# Fitting a helical minibinder to the loops of a Rieske subunit

Let us begin with a leucine. It sat on a loop of the target, just after a cysteine and a histidine, and offered a greasy side chain for a binder to gather around. That target was the Rieske iron-sulfur subunit of the cytochrome bc1 complex from Actinomycetota, or possibly one domain of it.

Here is the target sequence: MNRRGFLRTAAISAGAFVFGRTQSAIAAAPKKIVKLSKFPVGSAQKFVAANGAPAYLFRTKAGVFAYSAICTHQGCTVEYLKAGKKLVCPCHLGSFDPFKSGRVVSGEPERPLDKISVSIKSDWIVQP

And here is the starting minibinder, 92 residues long: GLSESERINRKIQKLKNDIGTYGLMIILVREAKKKGNIARYRQLKRNRFRQIRKVKRQIKRAEKKKLTKKQRRRLKRLRKFLKRVKRRVKRA

Modelled complex:
């Protein structure tokens, strides 16, 4: 009786069926950091991470990446010094190499800076 | 696993990196001075003097160990490097 009508209605309902499966897929919207066109290769920029803490964003030919700016020794805020290509803690001579996964270079820190996930979406560098 | 000599080599490299970071701090000192941030300028200079004394003690401690000729020369060069960097920071 309704096989042809049901199939056409079921096709529309199949589209509606998709909504029910995705209702919990929405996370918080990505936080925009800076436009990619304003952040050329070789750039470094401080930003505020989604958790409110200071962070640093970098771009190389391989892509974009970021770290917490919180020193892993006693929580001083690190600063990027382009001349040495290092994130430097002003408190205790700690330093980190942002181009080698945030590993410790000097001072009293004993673990790398925490990584922060970033990506490129619609010409923006974002924190997802 | 590491031999005592390799542990000494790693310590010497760590001290070199510490002195290099101390040298980079000149940039922060100059920036604080340029911006007129006197409190930060003074804090940065005090923190660096405190930390450089720790590095100097660690060089002295390393010099007391049984060293190869190469390791002894590297520590002598580190002392010279430390003096140069310390003078630069003091003048900033």
């Amino acid at each position: 009786m309704n096989r042809r009508g049901f199939l056409r209605t079921a096709a529309i309902s199949a589209g509606a069926f998709v909504f029910g499966r995705t209702q919990s897929a929405i996370a918080a919207a990505p936080k925009k950091i800076v436009k990619l066109s304003k952040f050329p290769v070789g750039s470094a920029q401080k930003f505020v991470a989604a958790n409110g803490a200071p962070a640093y964003l970098f771009r190389t030919k391989a892509g974009v990446f970021a770290y917490s700016a919180i020193c892993t020794h006693q929580g001083c805020t690190v600063e990027y010094l382009k001349a040495g290509k290092k994130l430097v803690c002003p408190c205790h001579l700690g330093s980190f190499d942002p181009f080698k996964s945030g590993r410790v270079v000097s001072g009293e820190p004993e673990r790398p800076l925490d990584k922060i996930s970033v990506s490129i979406k619609s010409d923006w560098i974002v924190q997802p | 696993g590491l031999s005592e000599s390799e542990r000494i080599n790693r310590k010497i490299q760590k001290l070199k990196n510490d002195i290099g970071t101390y040298g980079l701090m000149i940039i922060l000192v100059r920036e604080a001075k340029k911006k007129g941030n006197i409190a930060r300028y003074r804090q940065l200079k005090r923190n660096r003097f405190r930390q450089i004394r720790k590095v100097k003690r660690q060089i002295k401690r390393a010099e007391k160990k049984k060293l190869t000729k190469k390791q002894r020369r590297r520590l002598k060069r580190l002392r010279k490097f430390l003096k140069r960097v310390k003078r630069r920071v003091k003048r900033a």

Every structure, and every gain, loss or tie, was computed rather than measured.

Our leucine was the target's Leu93. From helix 1 of the binder, Tyr22 and Met25 rested against it, as did Gln51 from helix 2. To one side, the binder's Lys14, Asn17, Asp18 and Thr21 hydrogen-bonded to a patch formed by the target's Ser95, Val105, Ser106 and Gly107. Elsewhere, the binder's Leu24 and Leu28 covered the target surface around Leu81 and Lys86, while its Arg40 and Lys54 paired with the target's Glu79 and Glu108.

A script chose the mutations, all in the binder, and applied each set to the running best, which at first was this starting design.

## N17Y/Q51I

After N17Y/Q51I, predicted binding of the target deteriorated. The binder's Asn17 had hydrogen-bonded to the backbone of target Val105. Tyrosine still leaned on that valine, but lost the bond and the contact with neighbouring Ser106. Isoleucine at 51 kept glutamine's packing against target His92 and Leu93. The missing hydrogen bond was a plausible cause, although the mutations were not tested apart.

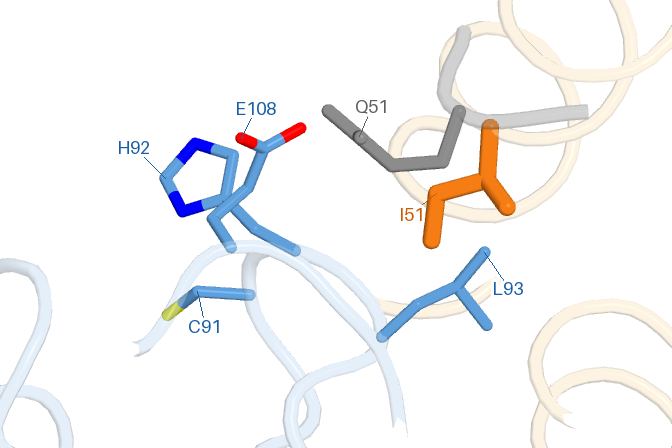
Q51I beside target Cys91, His92, Leu93 and Glu108, with the old side chain gray, the new one orange and the target's residues blue. Throughout, dashed lines are the polar contacts of just the one model drawn; the text counts only contacts that most of the models share.

## T21N

For binding to the target, T21N was predicted to be very harmful. The binder's Thr21 had hydrogen-bonded to target Ser95 and Ser106, and with asparagine there, no reliable bound arrangement emerged. Being polar was apparently not enough: threonine's compact shape probably put its hydroxyl just where the serines could use it.

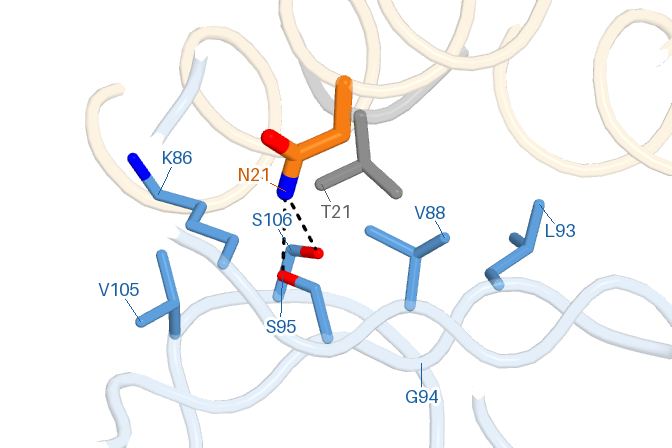
T21N among target Val88, Leu93, Ser95 and Ser106.

## N17W/Q51N

With N17W/Q51N on the binder, modelled binding went sharply down against the running best. The complex was too uncertain for new contacts to be read. Tryptophan may have been too bulky to replace the asparagine that bonded to target Val105, and any effect of shortening the binder's Gln51 could not be separated from that.

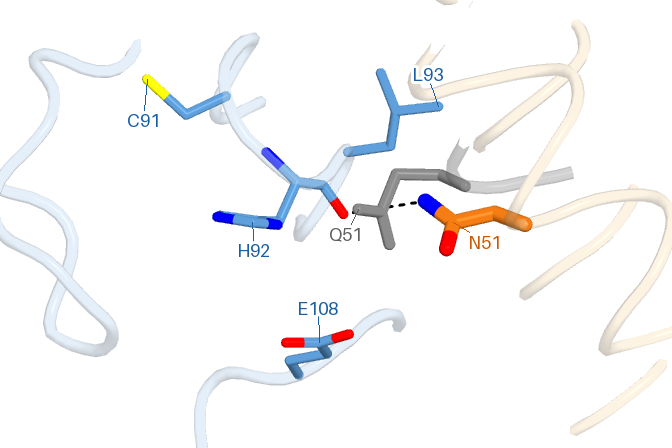
Q51N near target Cys91, His92, Leu93 and Glu108.

## K14Q/N17L/D18E/T21W

The predicted interface for K14Q/N17L/D18E/T21W was far worse than that of the running best, and the binder could not be placed with confidence. These mutations replaced the whole stretch of helix 1 side chains that had hydrogen-bonded to target Ser95 and Val105 through Gly107. Such bonds demand precise distances, so the network probably failed to survive.

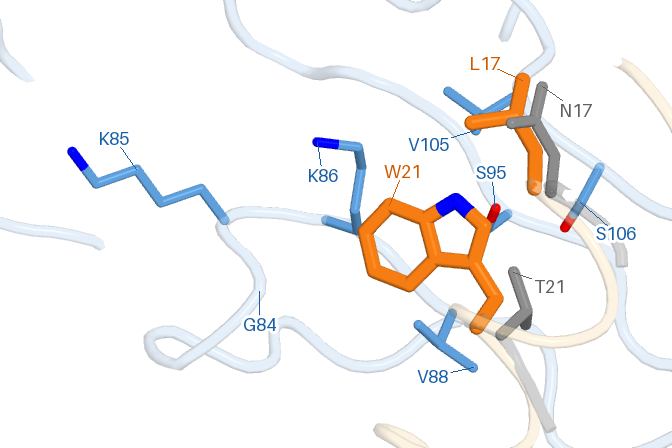
T21W and N17L, laid onto the earlier design's pose, near target Lys86, Val88, Ser95, Val105 and Ser106.

## D18N/Q51K

D18N/Q51K registered a large drop in computed affinity. Yet the binder's Asn18 still bonded to the backbone of target Gly107, and its Lys51 still lay against target His92 and Leu93. The visible loss was at the binder's Lys14, which gave up its bond to target Gly107 and its packing against Ser106. Making a lysine-rich, arginine-rich binder still more positive may have unsettled nearby side chains.

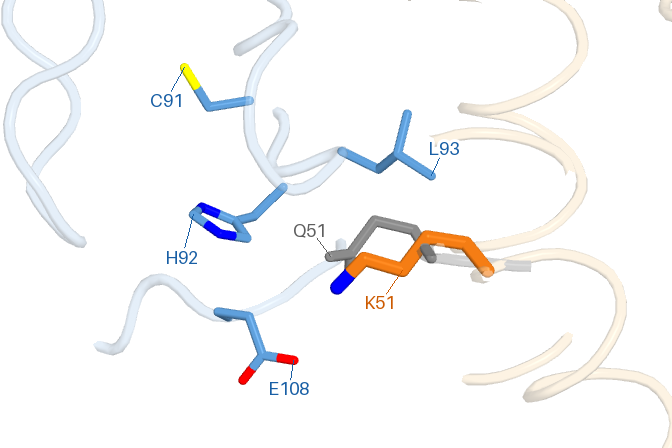
Q51K beside target Cys91, His92, Leu93 and Glu108.

## D18T

Given D18T, the design was expected to fall short of the running best in binding. Threonine kept aspartate's hydrogen bond to target Gly107, but the binder's Lys14, a turn away, slipped off target Ser106. A side chain that branches close to the backbone may have suited this part of helix 1 poorly. The starting design remained the running best.

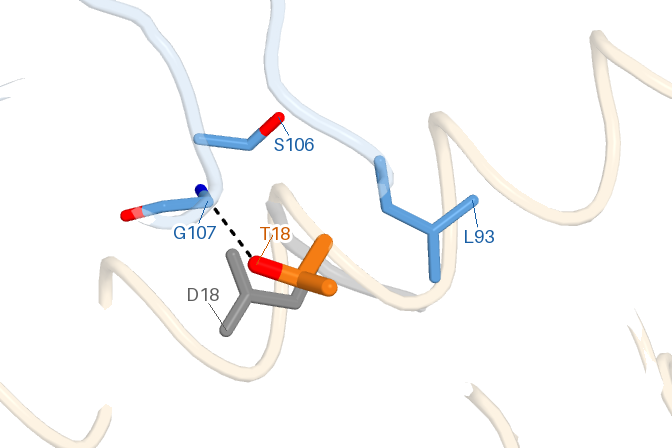
D18T near target Leu93, Ser106 and Gly107.

## M25A/L28M

Predicted binding improved after M25A/L28M, and this design became the running best. Notice the exchange along helix 1. The binder's Met25 had covered target Val88, Pro90 and Leu93, whereas alanine only grazed the surface. Meanwhile position 28, which had rested on target Leu81, now also reached Glu79, Val88 and Pro90. An unfavourable approach between binder Glu31 and target Glu79 disappeared too. Removing bulk at 25 may have let the helix settle more comfortably, though the gain belonged to the pair.

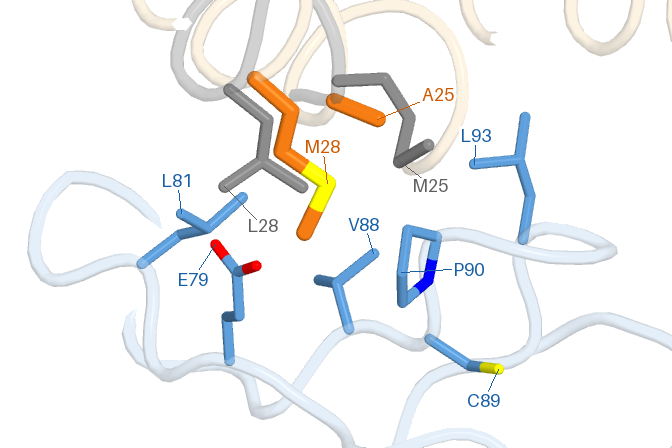
L28M and M25A against target Glu79, Leu81, Val88, Pro90 and Leu93.

## M28R/L44F/R48L/K54H

For modelled binding, M28R/L44F/R48L/K54H was severely damaging, and no trustworthy complex resulted. Arginine put a charge where the binder's Met28 had covered a largely nonpolar patch. On helix 2, the mutations altered side chains facing target Pro90 and Leu93 and removed the lysine paired with target Glu108. Any of these could have contributed.

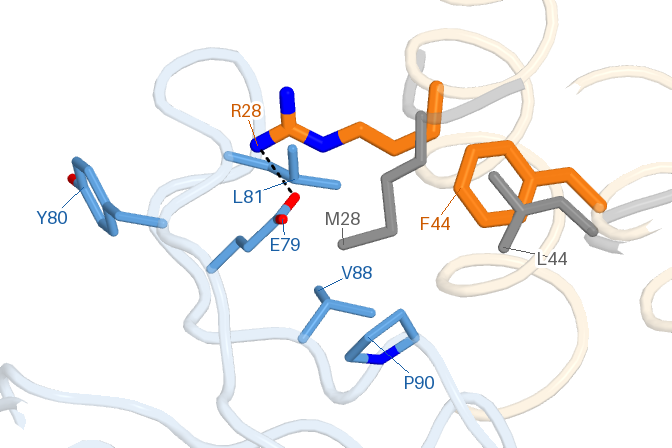
M28R and L44F near target Glu79, Leu81, Val88 and Pro90.

## I27E

Putting I27E on the binder brought predicted binding down. Its Ile27, at the edge of the interface, had only brushed target Leu81 and Ala83, and glutamate brushed Leu81 alone. So small a change in contacts explained little, though a charge may have been unwelcome beside that nonpolar rim.

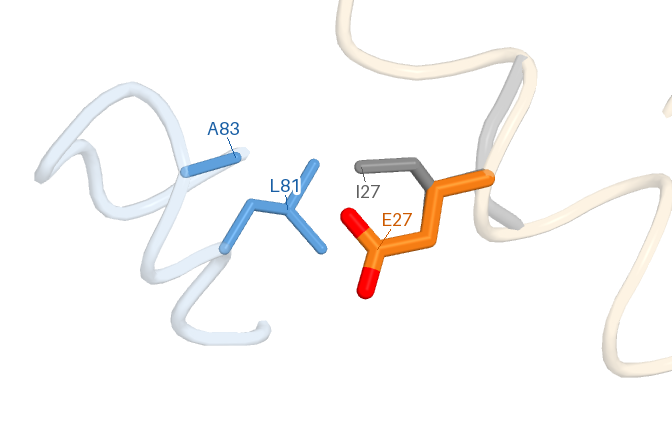
I27E beside target Leu81 and Ala83.

## Y22Q/L44V/Q51R/K54G

With Y22Q/L44V/Q51R/K54G, the interface was computed to be much poorer than that of the running best. The binder found no convincing placement. Its Tyr22 and Gln51 had both rested on target Leu93, so that contact was probably disturbed from both helices. Glycine at 54 also removed the partner of target Glu108 and may have loosened helix 2.

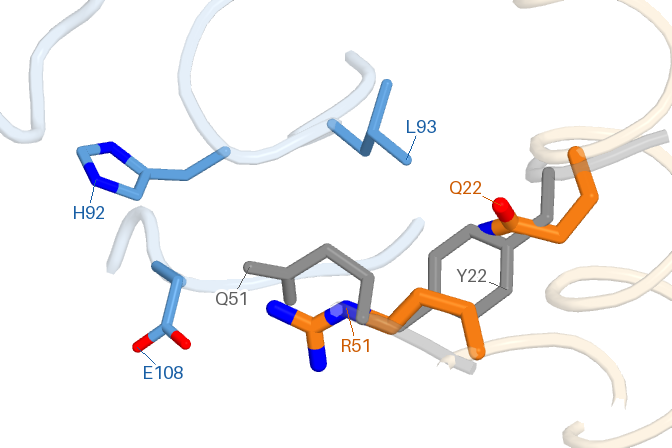
Q51R and Y22Q around target His92, Leu93 and Glu108.

## D18N/A25G/Q51H/R87K

For D18N/A25G/Q51H/R87K, the affinity prediction pointed down. Binder Asn18 preserved the bond to target Gly107, and binder His51 the packing against target His92 and Leu93. The binder's position 87, on helix 3, had no lasting contact before or after. Glycine at 25 lost alanine's light touch on target Val88 and Leu93, and since glycine also tends to destabilize helices, it was a reasonable suspect.

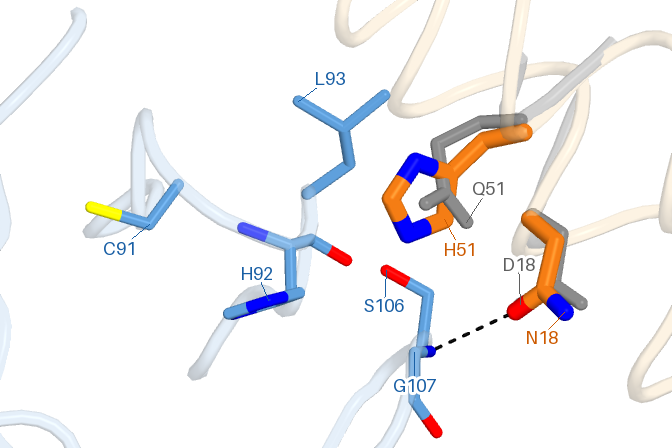
Q51H and D18N near target His92, Leu93, Ser106 and Gly107.

## Y22W/A25S

Given Y22W/A25S, the design was expected to bind far less well than the running best. The contacts did not say why: tryptophan lay against target Leu93 as tyrosine had, and serine skimmed target Leu81, Val88 and Leu93 as alanine had. Perhaps the larger ring crowded the site, or the serine hydroxyl was costly to bury among nonpolar groups.

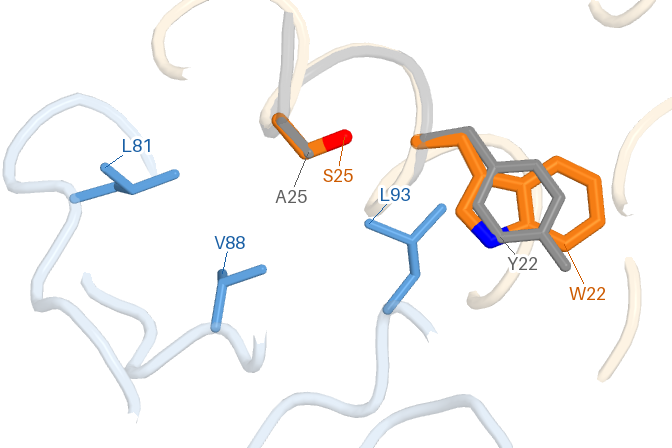
A25S and Y22W facing target Leu81, Val88 and Leu93.

## N9S/G23A

After N9S/G23A, computed binding improved, and both mutations joined M25A/L28M in the running best. Neither position held a steady contact with the target, before or after. One possible explanation lay within the binder: alanine favours a helix much more than glycine does, and may have steadied helix 1 amid its contact residues. A contribution from the serine could not be excluded.

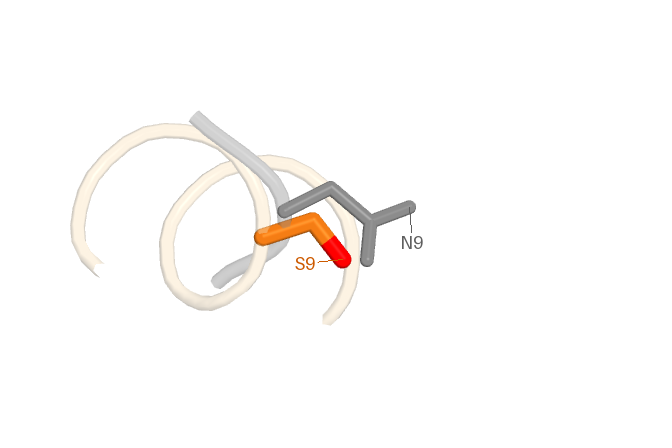
N9S on the binder, with no target residue close enough to be drawn.

## L24A

For predicted binding, L24A was very harmful. The binder's Leu24 had spread across target Leu81, Ala83, Gly84 and Lys86, whereas alanine scarcely reached Leu81. New packing between binder Leu44 and target Pro90 did not compensate. Because this mutation came alone, it was good evidence that the patch needed a substantial side chain to cover it.

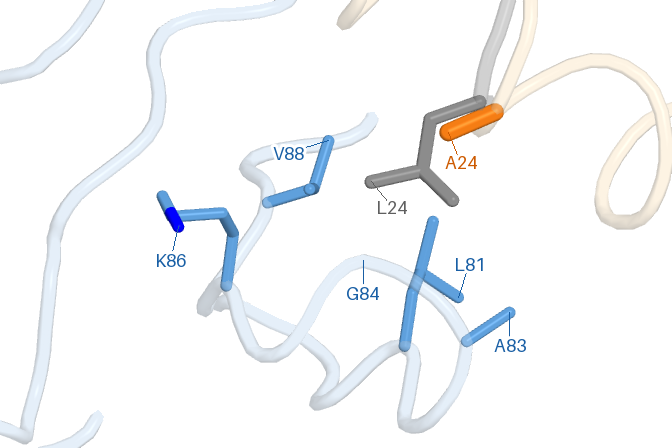
L24A against target Leu81, Ala83, Gly84, Lys86 and Val88.

## Y22L

Y22L on the binder sent modelled binding up, and it was carried forward. Leucine rested on target Leu93, as tyrosine had, but its neighbours shifted. The binder's Asn17, Asp18 and Thr21 gained packing against target Ser106, Leu93 and Ser95, respectively, while its Thr21 left target Val88 and its Arg48 left Leu93. A smaller nonpolar side chain seemingly let the polar stretch of helix 1 sit closer.

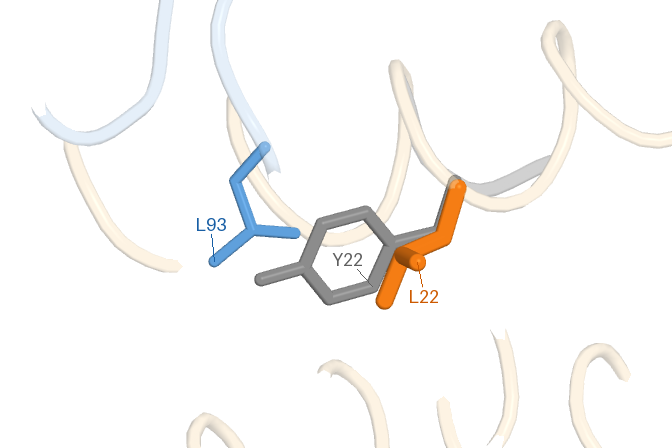
Y22L beside target Leu93.

## L15I/D18N/Q51N/R74K

The predicted interface for L15I/D18N/Q51N/R74K was better than that of the running best, which this design replaced. The binder's Asn51 kept glutamine's packing and added hydrogen bonds to the backbone of target Cys91 and His92, suggesting that the shorter amide fitted this loop well. Its Asn18 kept aspartate's contacts, and its positions 15 and 74 stayed off the interface. Binder Lys54 gained contact with target Leu93, while binder Lys14 lost its bond to target Gly107.

Remember that D18N and Q51N had each appeared in losing designs. Their companions and the surrounding binder were different here, and a group's result cannot be assigned to each member.

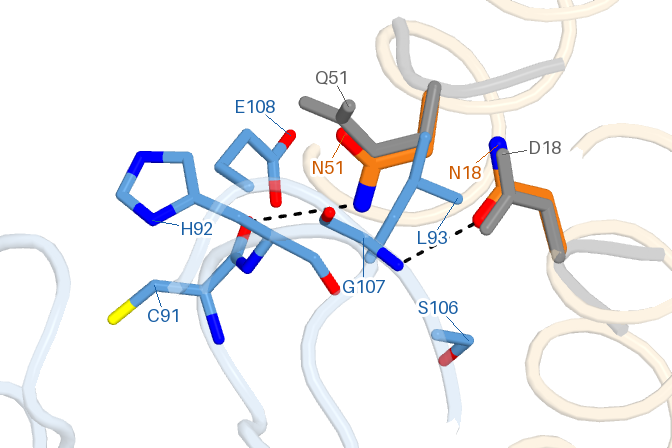
Q51N and D18N near target Cys91, His92, Leu93 and Gly107.

## M28V/R40E/R48M/R50M

M28V/R40E/R48M/R50M registered a steep fall in predicted affinity. Valine at 28 held target Leu81 and Pro90 but no longer reached Glu79 or Val88. Reversing the charge at 40 broke the salt bridge to target Glu79. Methionine at 48 lost arginine's bonds to the backbone of target Pro90 and His92, and position 50 lost a faint contact with target Cys91. The binder's Asn47 and Asn51 also shed backbone bonds, so helix 2 probably lost much of its grip.

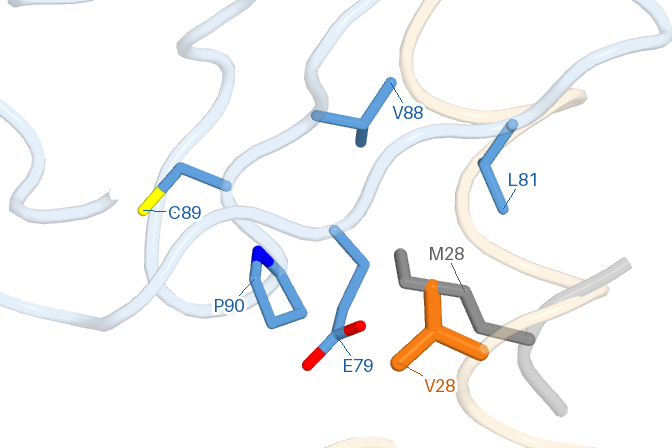
M28V facing target Glu79, Leu81, Val88 and Pro90.

## N17E/L24Y

Given N17E/L24Y, the design was expected to trail the running best in binding. Glutamate at 17 lost the bond to the backbone of target Val105, as tyrosine had earlier, and binder Thr21 lost its packing against target Ser95. Tyrosine at 24 kept target Gly84 and Lys86 but traded Leu81 and Ala83 for Val88. Either the missing bond or the shifted packing could have been responsible.

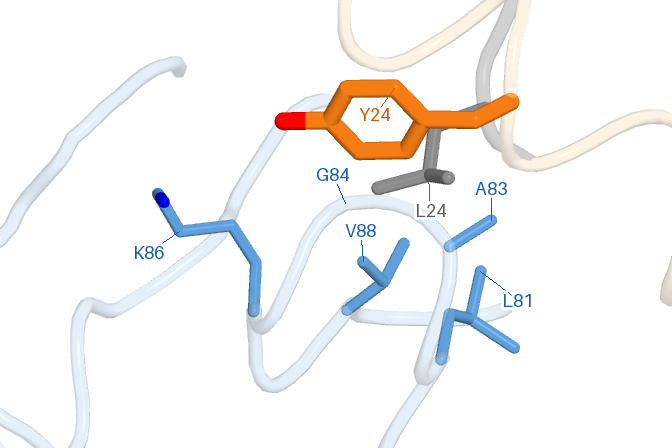
L24Y among target Leu81, Ala83, Gly84, Lys86 and Val88.

## M28L/R40K

After M28L/R40K, predicted binding remained comparable, and the running best was kept. Lysine preserved the salt bridge to target Glu79. Leucine retained methionine's contacts except target Val88, and binder Ile27 gained packing against target Leu81. Since leucine was the original residue at 28, this hinted that the earlier gain from M25A/L28M had not depended on methionine.

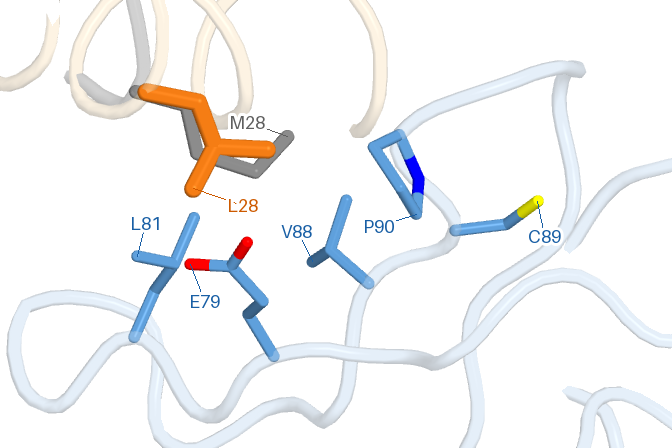
M28L near target Glu79, Leu81, Val88 and Pro90.

## N9S/L15I/D18N/Y22L/G23A/M25A/L28M/Q51N/R74K

Together, these retained mutations made the best design overall, which was predicted to bind far better than the start, with a confidently modelled interface.

Here is its sequence: GLSESERISRKIQKIKNNIGTLALAIIMVREAKKKGNIARYRQLKRNRFRNIRKVKRQIKRAEKKKLTKKQRRKLKRLRKFLKRVKRRVKRA

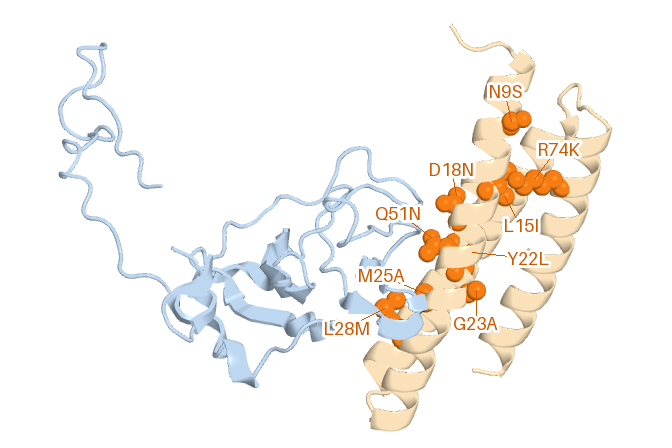
The whole final complex, with the target pale blue, the binder pale orange and the side chains that differ from the start as orange spheres.

So what did this target want from a binder? The predictions favoured enclosing its Leu93 between two helices, using the binder's Asn18 and Leu22 on one and Asn51, Lys54 and Val55 on the other. Over the target's Leu81, Val88 and Pro90, they favoured nonpolar side chains of carefully matched size: leucine at binder position 24, a small alanine at 25, and methionine or leucine at 28.

Around that core, the predictions favoured polar groups that could reach the target's loops. On helix 1, these were Asn17 and Asn18 for the backbone of target Val105 and Gly107, and Thr21 for target Ser95 and Ser106. On helix 2, they were Asn47, Arg48 and Asn51 for the target backbone from Pro90 to His92. Positive charges at binder positions 40 and 54 answered target Glu79 and Glu108, with either arginine or lysine serving at 40.

The clearest things to avoid, each predicted to hurt on its own, were alanine at binder position 24, asparagine at 21, threonine at 18 and glutamate at 27. Less certainly, because the mutations came in groups, the predictions argued against replacing the binder's Asn17, enlarging position 22, putting glycine in the contact helices, or stripping helix 2 of its positive charges.